Side-chain replacements in a nanobody against a PIN domain protein

The starting design is a 123-residue nanobody that the model cannot place with confidence on its target, a PIN domain-containing protein from the Bacteroidota/Chlorobiota group. None of these binders has been made or tested, and all structures and binding effects are computed.

Starting design: QVQLVESGGGLVQAGGSLRLSCAASESIDKFRGVGWFRQAPGPEREFVATIGKLIDYTYYRNSVKGRFTISRDNAKNTVYLQMNNMKPEDTAVYYCAATDSLQFTDENKYKYWGQGTQVTVSS

Target: MSDNVFIDSNIALYLLDTDAEKSAKALNLIKQHPIISTQVVLEVVNICLKKFKFSKADAYLNARLLMNTCTVRLIDETTLTSAFDVSLRYQLSHWDSLIIAAALQNNCTVLYSEDLQHLQIIENHLTILNPFL

Residues are numbered sequentially along each chain, not by an antibody scheme. Every replacement is made in the current lead, meaning the best binder so far.

The first design combines Y57H in CDR2 with T105S in CDR3, and the model expects diminished binding. One replacement shrinks an aromatic ring and the other removes a methyl group. Neither this design nor its parent has a reliable placement, so contacts cannot explain the result.

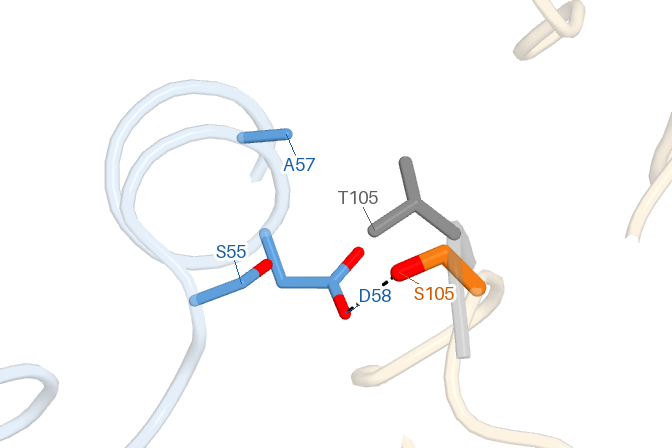
T105S near target S55, A57 and D58, with the old side chain gray, the new one orange and target residues blue. Each close-up shows one of several predicted models, with close polar atoms joined by dashes; the text counts only contacts that most of the models share.

With Y59E in CDR2, the binder is predicted to hold the target less avidly than the starting design does. An aromatic ring gives way to a carboxylate, but the position on the target remains too uncertain to identify any lost interaction.

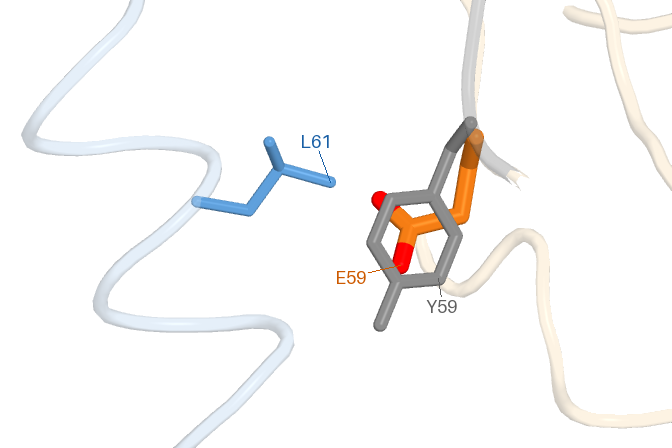
Y59E beside target L61, with the old binder laid onto the new pose.

Modelling F104H in CDR3 suggests poorer binding. Histidine is smaller and more polar than phenylalanine, though again there is no dependable interface to interpret. The starting design remains the current lead.

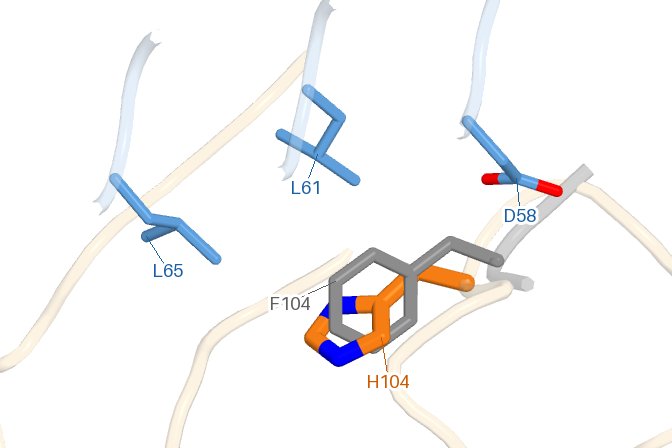
F104H with target D58, L61 and L65.

Together, Y57F in CDR2 and L102Y in CDR3 greatly boost predicted binding. The nanobody now has a defined seat. Its F57 lies against target L61 and L65, while Y102 contacts target L15, L16, N62 and L65 and hydrogen-bonds to N62 through its own backbone. Broad aromatic faces plausibly suit these helical leucines, although neither replacement can be credited separately. Both are carried forward.

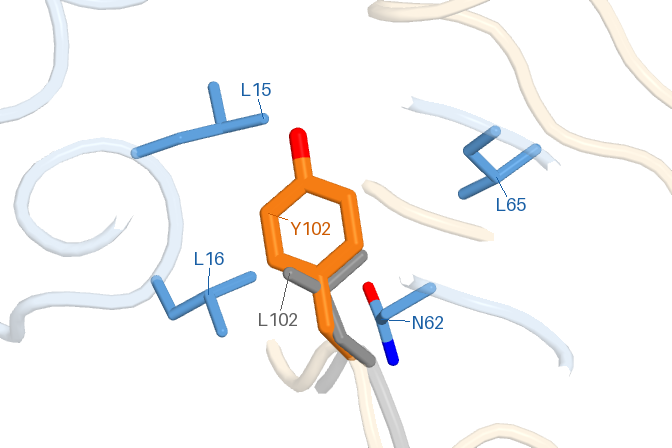
L102Y among target L15, L16, N62 and L65.

Y59N makes for a worse binder in the prediction. Both tyrosine and asparagine rest against target L61, but the short, polar amide probably covers a leucine less well than the ring does.

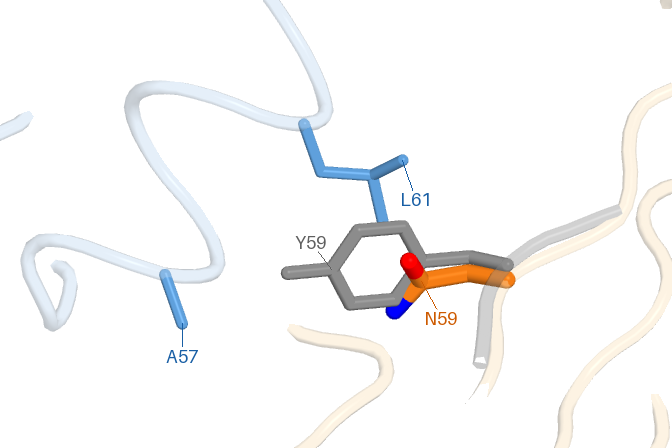
Y59N near target A57 and L61.

After I55M and Y59L, both in CDR2, modelled binding moves sharply downward. In the current lead, I55 touches target L15, L27 and L65, and Y59 touches target L61. The new design can no longer be placed reliably, even though both incoming side chains are hydrophobic. Either replacement, or both, could be responsible.

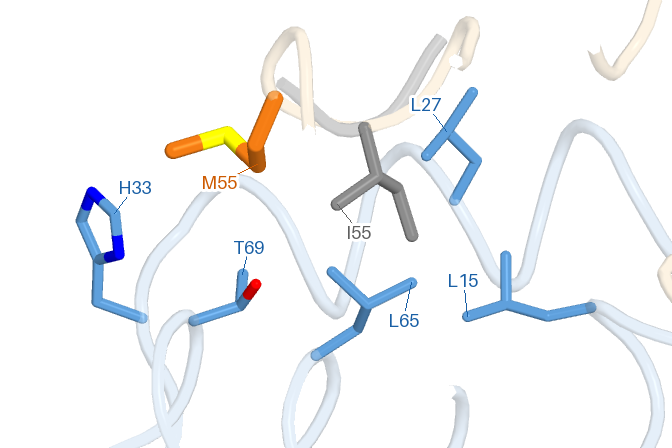
I55M with target L15, L27, H33, L65 and T69.

Given Q103R and K111A in CDR3, the model expects diminished binding. Q103 lies against target F54 and D58. Arginine keeps the first contact and hydrogen-bonds to the backbone of target F52, but leaves D58 despite their opposite charges. Binder position 111 has no lasting target contact in either form, and the two effects cannot be separated here.

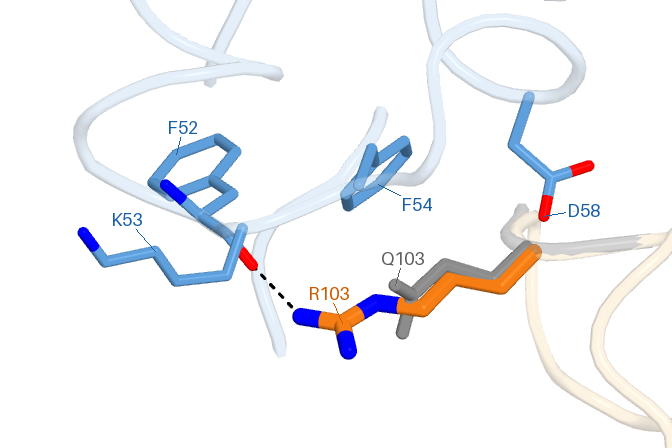
Q103R with target F52, K53, F54 and D58.

The binder with I55D is predicted to bind more avidly than the current lead. Isoleucine's contacts with target L15, L27 and L65 disappear, and aspartate only grazes target H33 and T69. Elsewhere, binder R32 gains hydrogen bonds to the backbone of target L15 and L16, binder L54 settles against target L65, and Y102 loses its packing against target N62. The benefit may therefore come from a reseating of the loops. I55D joins the current lead.

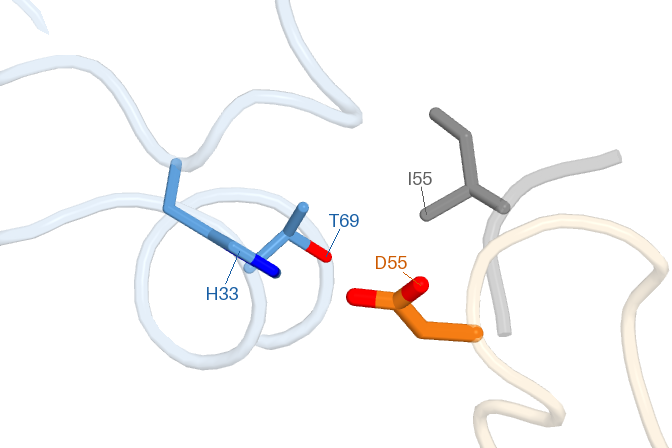
I55D near target H33 and T69, with the old binder laid onto the new pose.

Modelling the reversal D55I together with D106E in CDR3 suggests much poorer binding. The restored isoleucine meets target L65, N68 and T69, while binder L54 loses target T69 and R32 loses its bonds to the backbone of target L16 and D17. D106 only brushes target D58, whereas the longer glutamate brings its negative charge close to it. Repulsion may add to the cost of undoing I55D.

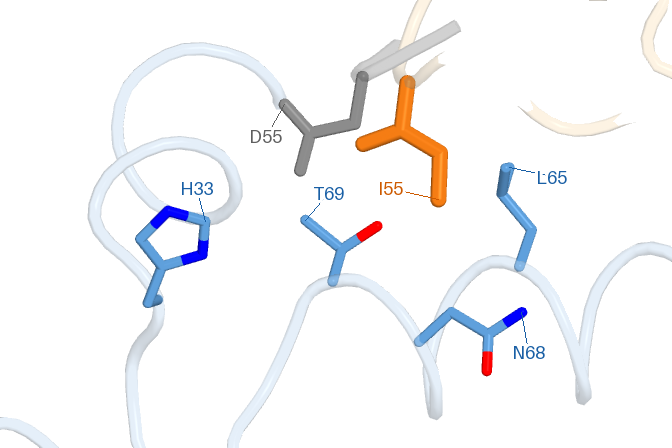
D55I with target H33, L65, N68 and T69.

In CDR2, K53F with Y59F reduces predicted binding. Binder K53 has only a glancing contact with target L27, and phenylalanine there finds no steady partner. F59 still meets target L61 without the hydroxyl, while R32 loses its bond to the backbone of target L15. The loss cannot be assigned to either replacement.

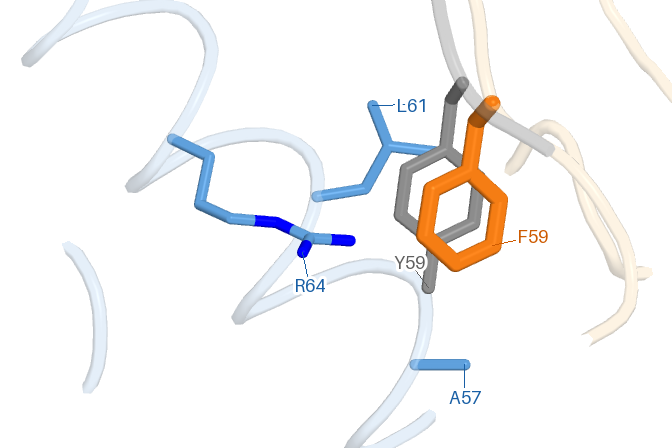
Y59F near target A57, L61 and R64.

Q103R, this time alone, makes for a worse binder in the model. Arginine again keeps target F54 and trades contact with target D58 for a bond to the backbone of target F52. Binder R32 also loses its bonds to the backbone of target L15 and L16. The shorter, neutral glutamine seems to fit this spot better.

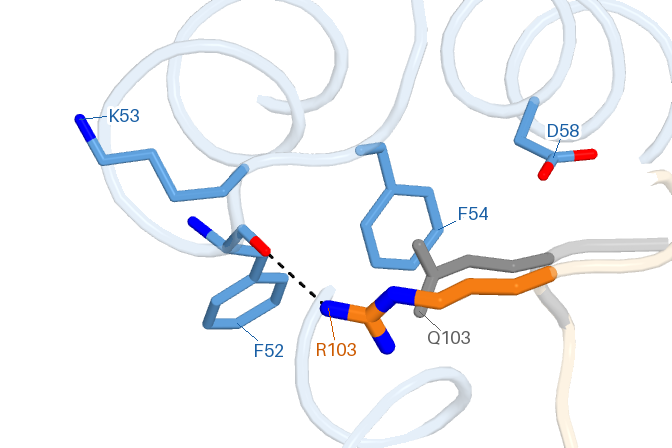
Q103R beside target F52, K53, F54 and D58.

After D100Q in CDR3, predicted binding moves neither up nor down to any real degree. Neither side chain keeps in contact with the target, which may be why removing the charge matters little. The current lead retains D100.

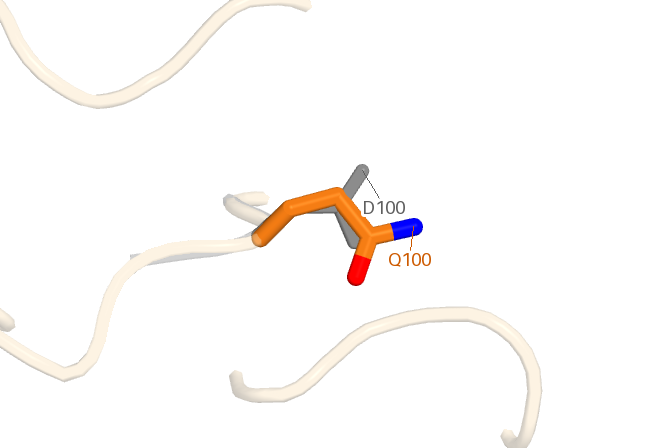
D100Q, with no target residue close enough to be drawn.

Given T105S alone, the model expects greatly diminished binding. Threonine hydrogen-bonds to target D58 through both backbone and side chain, and also packs against it. Serine preserves the bonds but loses the packing, which points to threonine's methyl group as important for filling the space or steadying the hydroxyl.

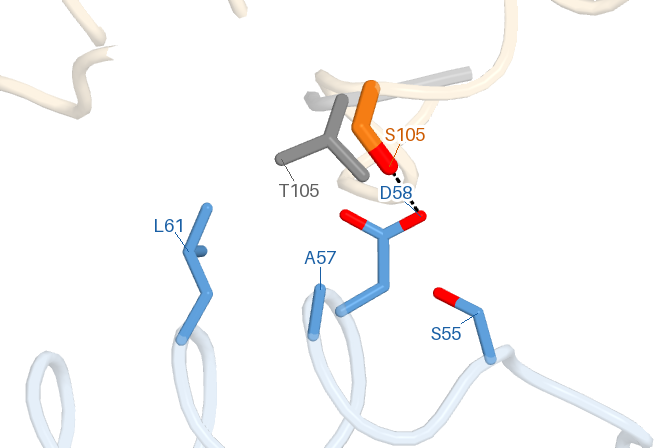
T105S with target S55, A57, D58 and L61.

With R32K in CDR1 and Y102L, the binder is expected to bind far less avidly than the current lead. Arginine hydrogen-bonds to target S23 and the backbone of target L15, L16 and D17, whereas lysine, lacking the broad guanidinium group, keeps only the L15 bond. Leucine at 102 retains target L15, L16 and the bond to N62, and adds packing on N62, but no longer reaches target L65. Both losses may contribute.

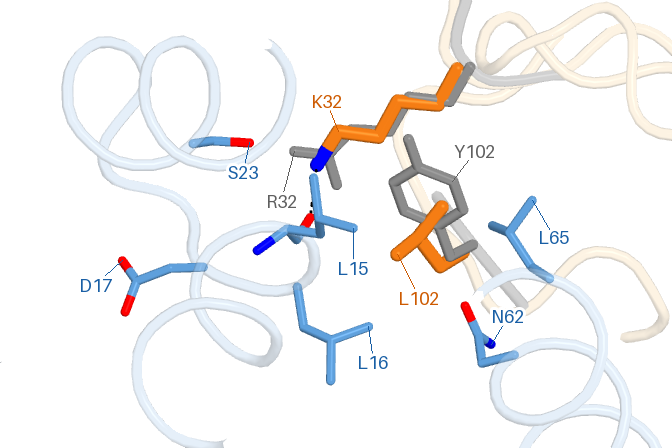
Y102L and R32K with target L15, L16, D17, S23, N62 and L65.

Modelling T105I suggests poorer binding. Isoleucine contacts target A57, D58 and L61 and keeps the backbone bond to D58, but has no hydroxyl for the side-chain bond. Neither the wider packing nor relief of the like-charge approach between binder K65 and target R64 appears to compensate. Taken with the serine result, this implies that the position needs both hydroxyl and methyl.

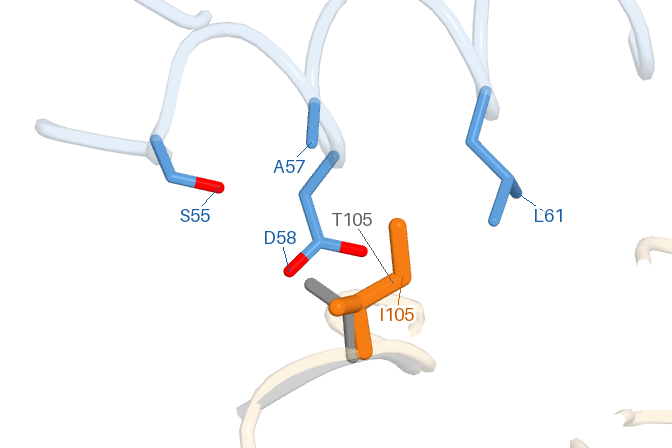
T105I with target S55, A57, D58 and L61.

In CDR2, G52V greatly boosts predicted binding. Glycine makes no sustained contact, while valine reaches target L65, probably filling a nonpolar gap. T105 also gains contact with target A57. The improvement comes despite R32 losing its bonds to the backbone of target L15, L16 and D17, so those bonds appear dispensable in this arrangement. This design becomes the current lead.

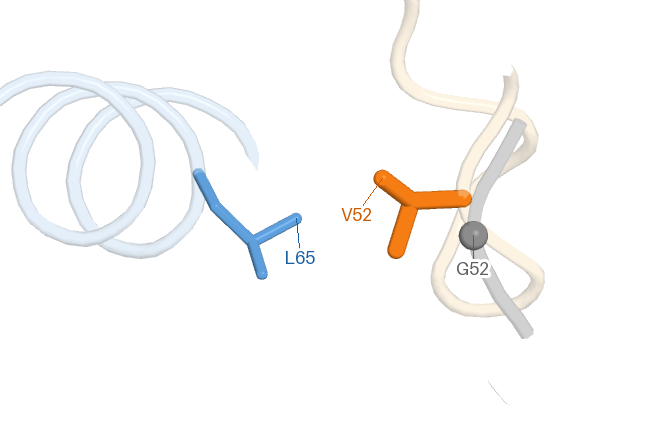
G52V beside target L65.

F104Y makes for a worse binder in the prediction. Either ring lies against target L61, and the backbone bond to target D58 persists. Nearby, Y102 leaves target L65, gaining contact with target F54 and a bond to the backbone of target L15, while binder L54 picks up target K31. The added hydroxyl may shift the interface at the expense of L65 coverage, though the contacts at 104 itself do not explain the loss.

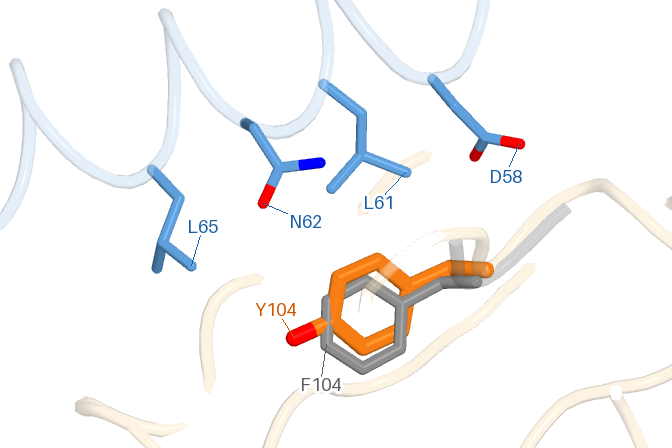
F104Y with target D58, L61, N62 and L65.

The best design overall carries G52V, I55D, Y57F and L102Y. It is predicted to bind far better than the starting design, and its interface is modelled with confidence.

Final design: QVQLVESGGGLVQAGGSLRLSCAASESIDKFRGVGWFRQAPGPEREFVATIVKLDDFTYYRNSVKGRFTISRDNAKNTVYLQMNNMKPEDTAVYYCAATDSYQFTDENKYKYWGQGTQVTVSS

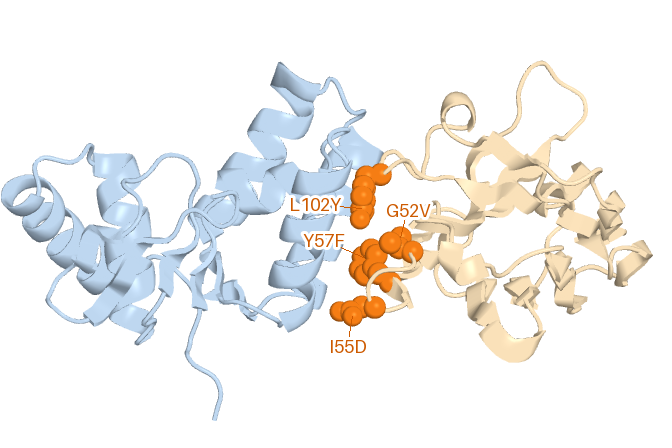
The final complex, with the target pale blue, the binder pale orange and side chains that differ from the start as orange spheres.

The predictions favor a binder that covers the target's helical leucines, especially L61 and L65, with nonpolar and aromatic side chains. Binder V52, L54, F57 and Y102 converge on target L65, with Y102 extending to target L15 and L16. Valine's benefit is seen alone, while that of F57 and Y102 is seen as a pair. Target L61 is met by F57, Y59 and F104, and the preferred choices are tyrosine at 59 and phenylalanine at 104.

Around that patch, the model prefers closely fitting polar residues. Target D58 takes backbone hydrogen bonds from binder 104 and 105 and is best served by threonine at 105 and glutamine at 103. Aspartate is favored over isoleucine at binder 55, where it ends up hydrogen-bonded to target T69, and binder R32 bonds to target S23. The predictions argue against small polar or acidic residues at 59, histidine or tyrosine at 104, arginine at 103, and giving up either threonine's hydroxyl or its methyl at 105. Bringing an acid close to target D58 also looks worth avoiding, though that evidence comes only from a paired replacement.